The target was a carboxymuconolactone decarboxylase-like domain-containing protein from a Gammaproteobacteria bacterium.

Target sequence: MSLLRITEPDEATGELAEAYQGALDKIGFAPNGYKMFGVSIDVLNRQSSLMGLVMQHPTLSPRFSAILRLLVSKNRQCDYCVGANSSMLQNYFDVSAEQIEAFKQDIETVPLKSREKALLIFVLKATEDTQSTTAADIEALRNQGWADHEILDAMYQGAQQVAADMLFNTFQVKND

Starting antibody Fv, with heavy (HC) and light (LC) chains each numbered sequentially: VH: EVQLVESGGGLVQPGGSLRLSCAASGFSVYKYAVHWVRQAPGKGLEWVASILPEDRSTSYADSVKGRFTISADTSKNTAYLQMNSLRAEDTAVYYCARFLYWIDRYWGQGTLVTVSS VL: DIQMTQSPSSLSASVGDRVTITCRASQSIGWYFAWYQQKPGKAPKLLIYSADELKSGVPSRFSGSRSGTDFTLTISSLQPEDFATYYCQQSFSLPFTFGQGTKVEIK

Predicted starting complex, target first:
């Protein structure tokens, strides 16, 4: 499953057992990434809080966020996250495997609204080279109607995905 | 293809017991949560219980705690709802369902439980 | 428990009418929201998930929207097969809860 020894859900006690109850409540199964984070209850709790922030966002949809996570993870070469988000897009958002391969190669083909595509492109640019961003980049997003807090929220999702990809790759988490 | 088939409904007297079955195909009952939802005649939908066998998680609605037990037999890929101390207000069509990532909503066709003297 | 307040409880409409059904959550539930259609003697059928995503195979005359804790189901041009009862559902936390339903009847 991973390089770290995990506590399987049926062996969990205390706070970890309560957190696995959260998998029932919010997800409906226990993903391998969730189990890996569960090696440290504090890490799992913070990742669960991030999921809540993403899933309660007033304007950034789950579709947008899944595409963002996929593309950040592709650029970070995290097979686990690319696989998980590809599966979500195909099974739940009616995005075909062919469409996913297309927008991996050409971002302009991504199935998002124009203003969402602009925000996504900014986040991908920033997560690949944080020193490349300019005041003009931010102004272009504002002209698309994005508020500063939305721009920060999207970039936060991208940055947090980079961190998660480092963890999954470091500990060699297997696909679900 | 995901399918859920309920069975075991019927007529039972108040205070009696009944066991419902939810036979699943197209997914593993061990790996994925199964839910029971009921609908009294002419009424809305009420969640009753959930199980995720892999992590031994269960949850119950307050209206059924202590009387109903949800379980699974993974070798038969089947979930069960053991209903004890049945009351007239437990009369309903009982559905089993799979809810995954808040998105995936597969329902069985339901089984009728009637509690009356 | 999260209360889902659905309105109206019933409405009468003619084929071709635009129909709007609303549902309000008693607290923030984010995108953990679905709309169902139910016909007599049948299980609920998923129409809209994640508040505004149309389930594959559902006609495009159905749409959903979210503003804060307020959710809306719209049928742009009602068809004969759309006369049914509609339920909203939150899946943010157990117990999962449903609206009381909206019966859409032929005028």
């Amino acid at each position: 499953m991973s390089l770290l020894r995990i506590t399987e859900p049926d062996e969990a006690t205390g706070e970890l057992a309560e957190a696995y109850q959260g998998a029932l409540d919010k997800i409906g199964f226990a993903p391998n990434g969730y189990k890996m984070f569960g090696v440290s209850i504090d890490v799992l709790n913070r990742q669960s809080s991030l999921m809540g922030l993403v899933m309660q966002h007033p304007t950034l949809s789950p579709r947008f966020s899944a595409i963002l996570r996929l593309l950040v993870s592709k650029n970070r070469q995290c097979d686990y996250c690319v696989g998980a988000n590809s599966s979500m897009l195909q099974n739940y958002f009616d995005v075909s495997a062919e469409q996913i391969e297309a927008f991996k190669q050409d971002i302009e083909t991504v199935p998002l609204k124009s203003r969402e595509k602009a925000l996504l492109i900014f986040v991908l640019k920033a997560t690949e080279d944080t020193q490349s961003t300019t005041a003009a980049d931010i102004e272009a997003l504002r002209n698309q109607g994005w508020a500063d807090h939305e721009i920060l929220d999207a970039m936060y999702q991208g940055a947090q995905q980079v961190a998660a990809d480092m963890l999954f790759n470091t500990f060699q988490v297997k696909n679900d | 293809e995901v399918q859920l088939v309920e069975s075991g409904g019927g007529l039972v007297q108040p205070g009696g017991s009944l066991r419902l079955s939810c036979a699943a195909s197209g997914f593993s009952v061990y790996k994925y949560a199964v839910h029971w939802v009921r609908q009294a005649p002419g009424k809305g939908l009420e969640w009753v219980a959930s199980i995720l066998p892999e992590d031994r998680s269960t949850s119950y609605a307050d209206s059924v705690k202590g009387r109903f037990t949800i379980s699974a037999d993974t070798s038969k890929n089947t979930a069960y709802l053991q209903m004890n101390s049945l009351r007239a207000e437990d009369t309903a069509v009982y559905y089993c369902a799979r809810f995954l990532y808040w998105i995936d909503r597969y329902w069985g066709q339901g089984t009728l439980v009637t509690v009356s003297s | 428990d999260i209360q889902m307040t659905q309105s109206p409880s019933s409405l009468s409409a003619s084929v071709g009418d635009r129909v709007t059904i609303t549902c309000r959550a008693s607290q923030s539930i984010g995108w953990y929201f679905a709309w169902y259609q139910q016909k007599p003697g049948k299980a609920p059928k998923l129409l809209i998930y994640s508040a505004d995503e149309l389930k594959s195979g559902v006609p495009s005359r159905f749409s959903g929207s979210r503003s804060g804790t307020d959710f809306t189901l719209t049928i742009s041009s009602l068809q004969p097969e759309d006369f049914a009862t509609y339920y909203c559902q939150q899946s943010f936390s157990l117990p999962f809860t449903f609206g009381q339903g909206t019966k859409v009847e032929i005028k």

All structures and binding outcomes here were predicted by computation, and none was measured.

## Step 1: HC T58R

Carrying HC T58R, the binder was predicted to be much weaker than the starting design. Thr58, in CDR-H2, had only grazed target Gln21 and Leu24. With arginine there, the complex could not be placed reliably, so no contact could be blamed. The starting sequence remained the working design.

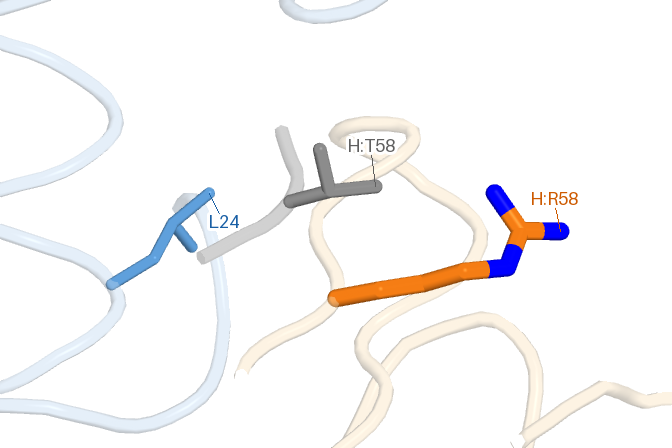
HC T58R beside target Leu24, with the old side chain gray, the new one orange and the target blue. Each close-up shows one of several predicted models, with close polar atoms joined by dashes; a bond that most other predictions lack is treated as absent in the text.

## Step 2: LC L94R

With LC L94R in place, predicted binding rose. Leu94, in CDR-L3, had rested against target Leu24 and Asp25. Arginine formed a salt bridge with Asp25 and a hydrogen bond to the Leu24 backbone. Giving the acid a charged partner probably outweighed the hydrogen bonds lost elsewhere, to target Gln21 and Gln56. The substitution joined the working design.

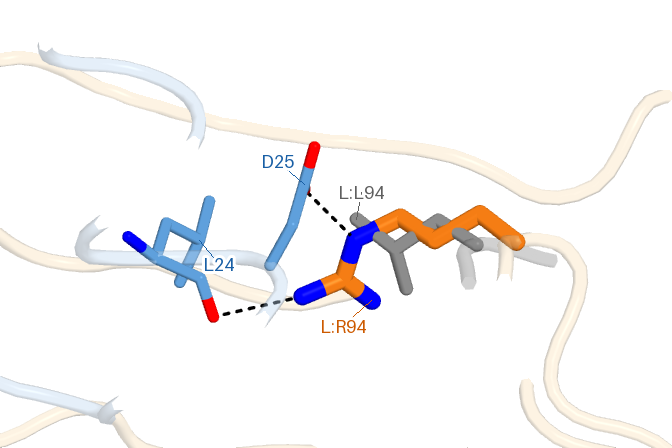
LC L94R with target Leu24 and Asp25.

## Step 3: HC D55A

HC D55A sent predicted binding up. Asp55, in CDR-H2, had lain against target Pro9. Alanine touched target Leu24 instead, and its backbone hydrogen-bonded to Gln21. Nearby, HC Arg56 and Ser57 gained hydrogen bonds to target Gln21 and Asp25, respectively. Removing an unpaired charge from a nonpolar spot may have let the loop settle. The substitution was kept.

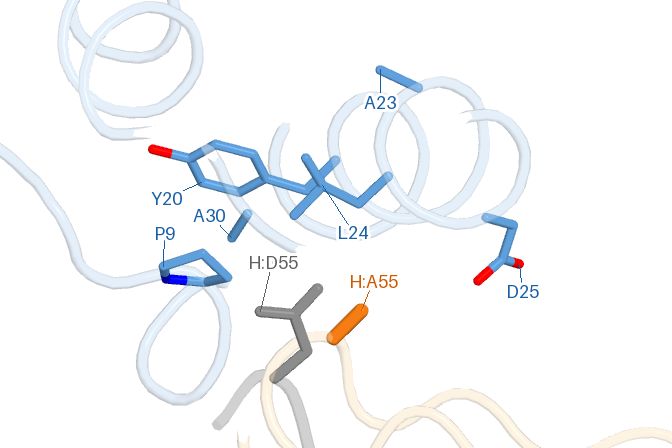
HC D55A with target Pro9, Tyr20, Ala23, Leu24, Asp25 and Ala30.

## Step 4: LC G30T/Y49R

In this binder, LC G30T/Y49R sharply reduced predicted binding. Framework Arg49 preserved the tyrosine's contacts with target Tyr92 and Phe93. In CDR-L1, Thr30 leaned on target Gln56, which glycine had hardly reached, but neighboring LC Trp31 lost its backbone hydrogen bond and packing with target Met55. That suggested a disturbed loop, although the substitutions were not separated. Both were dropped.

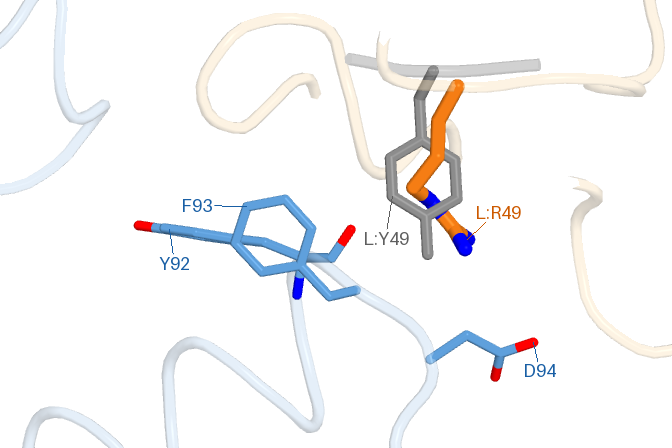
LC Y49R with target Tyr92, Phe93 and Asp94.

## Step 5: HC Y30R

Carrying HC Y30R, the binder was expected to be weaker than the working design. Tyr30, in CDR-H1, had both hydrogen-bonded to target Asp10 and lain against it. Arginine offered a salt bridge without the packing, and a flexible ion pair may have been worth less than the ring's fit. Tyrosine stayed.

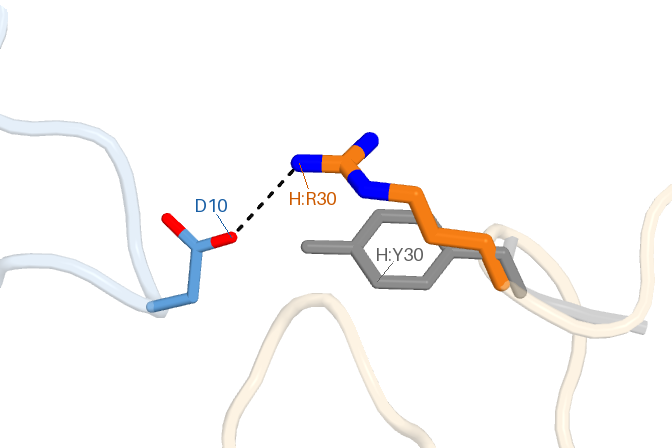
HC Y30R with target Asp10.

## Step 6: LC W31H/F92K

With LC W31H/F92K in place, computed binding rose. In CDR-L1, the smaller His31 kept the backbone hydrogen bond to target Met55 and the packing with Met55 and Pro62, while giving up Ser61 and His57. In CDR-L3, Phe92 had engaged target Lys26 and Gln56, which lysine only skimmed.

Elsewhere, HC Tyr101 reached target Asn91 and HC Trp102 reached Met51. Shedding bulk may have let CDR-H3 reseat, but neither substitution could be credited alone. Both were carried forward.

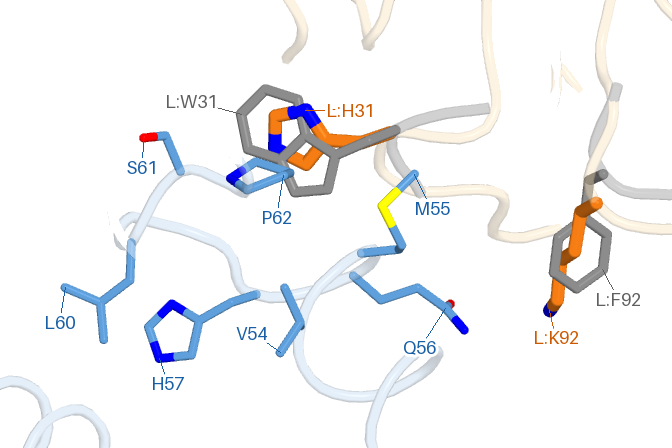
LC W31H/F92K with target Val54 through His57 and Leu60 through Pro62.

## Step 7: LC H31M

LC H31M sent predicted binding steeply down. Methionine touched target Met55 and Gln56 but lost Pro62 and the backbone hydrogen bond to Met55. Tryptophan and histidine had both held these contacts, suggesting that a flat ring positioned the loop better than a flexible chain. Histidine was retained.

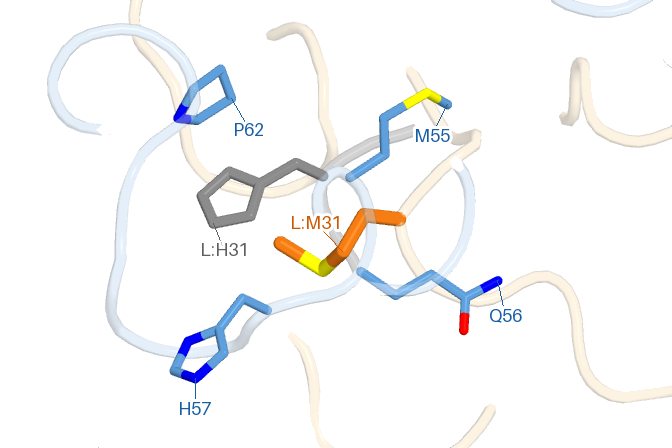
LC H31M with target Met55, Gln56, His57 and Pro62.

## Step 8: HC Y32L/W102L

In this binder, HC Y32L/W102L greatly reduced modelled binding. Leu32, in CDR-H1, still met target Phe29. Trp102, in CDR-H3, had spanned target Lys26, Ile27, Met51, Met55, Met88 and Tyr92 and hydrogen-bonded to the Lys26 backbone, whereas leucine reached only Met55. Underfilling this largely hydrophobic surface was the likelier cause, though it was not tested alone. The pair was discarded.

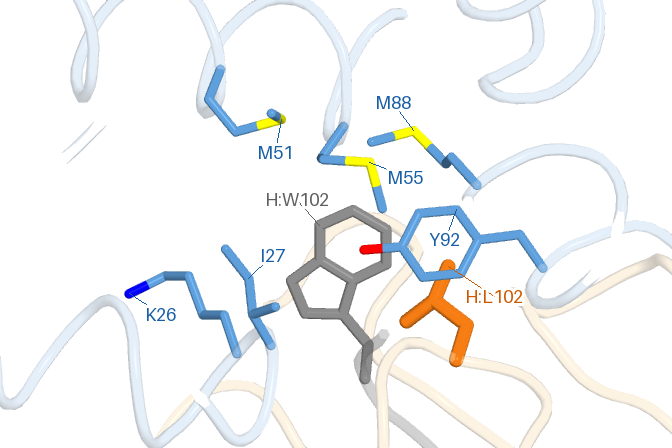
HC W102L with target Lys26, Ile27, Met51, Met55, Met88 and Tyr92.

## Step 9: LC G30A

Carrying LC G30A, the binder was predicted to be much weaker than the working design. Glycine had only brushed target Met55 and Gln56, and alanine made no lasting contact. Yet LC His31 lost its hydrogen bond to the target Met55 backbone, and LC Arg66 lost its bond to the His57 backbone. Threonine had accompanied the same Met55 loss in step 4, so the loop probably needed glycine's conformational freedom or small size. Glycine stayed.

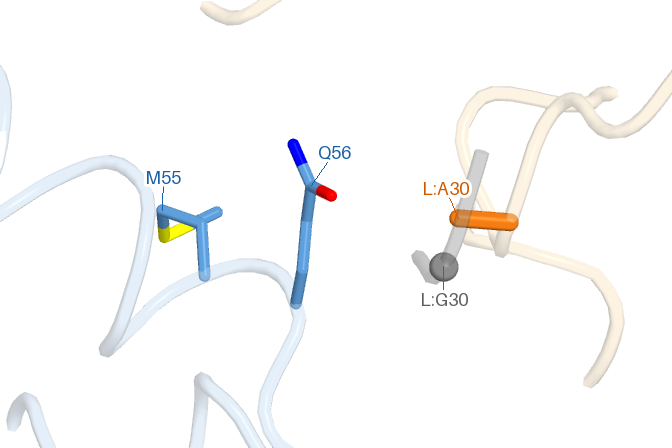
LC G30A with target Met55 and Gln56.

## Step 10: HC Y32M

With HC Y32M in place, predicted binding stayed about level. Methionine gave up the tyrosine's contact with target Phe29 and barely reached Gly28, while HC Phe99 and Tyr101 gained contacts with target Lys26 and Met88, respectively. The ring appeared dispensable, which pointed further toward W102L as the cause in step 8. The working design was unchanged.

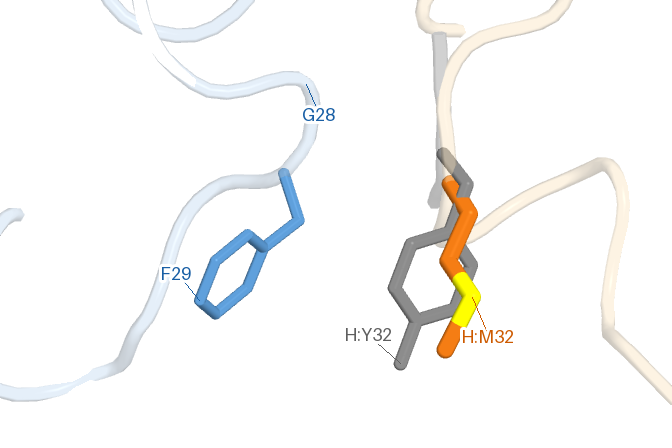
HC Y32M with target Gly28 and Phe29.

## Step 11: LC Y49H/S50Y

LC Y49H/S50Y sent computed binding far down. His49 held on to target Tyr92 but lost Phe93. In CDR-L2, Ser50 had touched target Tyr92, whereas Tyr50 reached to Met55 and Pro62, and HC Trp102 lost target Met51. Either the missing Phe93 contact or crowding by the new ring could have been responsible. Neither substitution was kept.

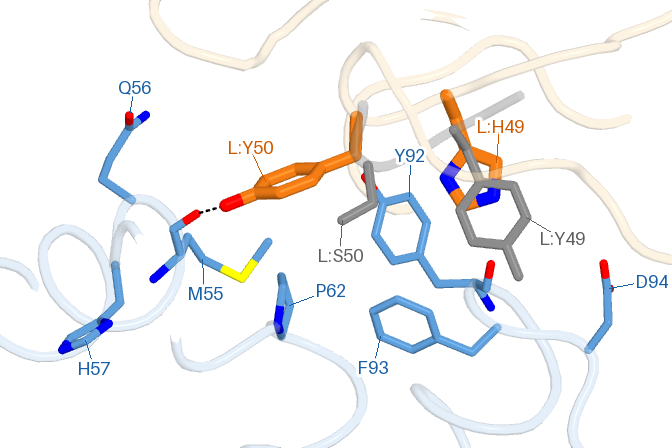
LC Y49H/S50Y with target Met55, Gln56, His57, Pro62, Tyr92, Phe93 and Asp94.

## Step 12: LC I29T

In this binder, LC I29T reduced predicted binding. Ile29, in CDR-L1, had scarcely met target Gln56, and threonine made no persistent contact, so direct interactions explained little. Isoleucine may have supported the loop from within, a role less suited to a smaller, polar residue. It was retained.

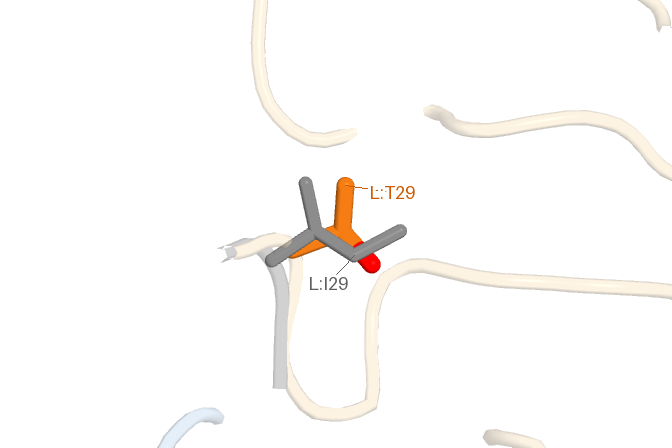
LC I29T, with no target residue close enough to be drawn.

## Step 13: HC S57T and LC E53L

Carrying HC S57T and LC E53L, the binder was expected to be weaker than the working design. In CDR-H2, Thr57 added packing with target Tyr20 and Leu24 but lost serine's hydrogen bond to Asp25. In CDR-L2, Leu53 kept target Phe93 but lost glutamate's salt bridge with Arg63. The extra packing apparently did not repay the polar losses, whose separate costs were unknown. Both were dropped.

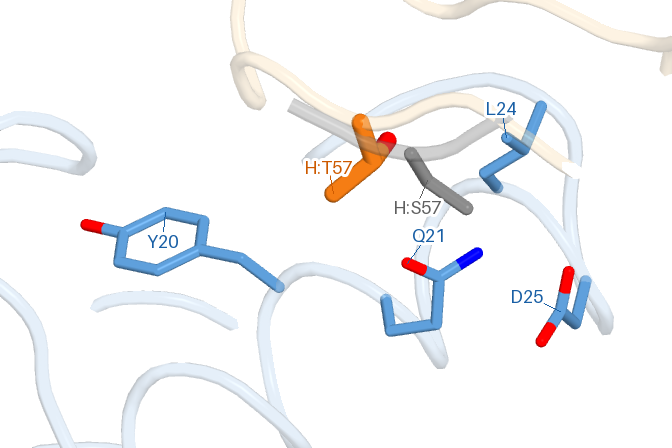
HC S57T with target Tyr20, Gln21, Leu24 and Asp25.

## Step 14: HC F99L and LC Y49I

With HC F99L and LC Y49I in place, predicted binding stayed roughly level. Leu99, in CDR-H3, met target Gly28 as phenylalanine had. Ile49 still lay against target Tyr92 and Phe93 but lacked the tyrosine's hydrogen bonds to their backbone. New hydrogen bonds, from LC Ser50 to target Tyr92 and HC Tyr101 to target Ser87, may have compensated. The pair was not adopted.

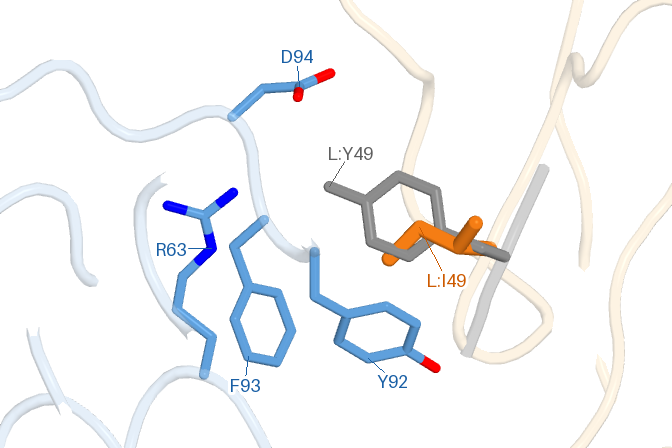
LC Y49I with target Arg63, Tyr92, Phe93 and Asp94.

## The final design and what the predictions favored

The best design carried HC D55A and LC W31H/F92K/L94R. It had a confidently modelled interface and was predicted to bind far better than the starting design.

Final sequence: VH: EVQLVESGGGLVQPGGSLRLSCAASGFSVYKYAVHWVRQAPGKGLEWVASILPEARSTSYADSVKGRFTISADTSKNTAYLQMNSLRAEDTAVYYCARFLYWIDRYWGQGTLVTVSS VL: DIQMTQSPSSLSASVGDRVTITCRASQSIGHYFAWYQQKPGKAPKLLIYSADELKSGVPSRFSGSRSGTDFTLTISSLQPEDFATYYCQQSKSRPFTFGQGTKVEIK

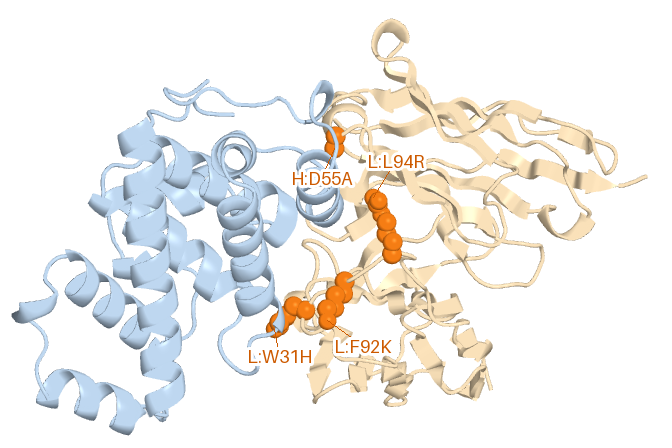
The whole final complex, with the target pale blue, the binder pale orange and side chains that differ from the start as orange spheres.

The predictions favored large aromatics at the center of the interface. HC Trp102 covered target Met51, Met55 and Met88, while HC Tyr101, never varied, lay against Phe29, Met88 and Tyr92. Around them, the favored residues were a ring at LC 31 for target Met55 and Pro62, arginine at LC 94 for Asp25, tyrosine at HC 30 for Asp10, and a small, uncharged residue at HC 55 beside Leu24.

Paired substitutions suggested, less firmly, keeping HC Ser57 for target Asp25, LC Glu53 for Arg63, a small residue at LC 50, and a side chain at LC 49 that reaches both Tyr92 and Phe93. HC 32 tolerated methionine, and HC 99 accepted leucine alongside LC Y49I.

The predictions argued against shrinking HC Trp102, trading polar partners for packing, and placing arginine at HC 30 or 58. They also favored leaving LC Ile29 and Gly30 alone, since these hardly touched the target but appeared to shape a loop that did.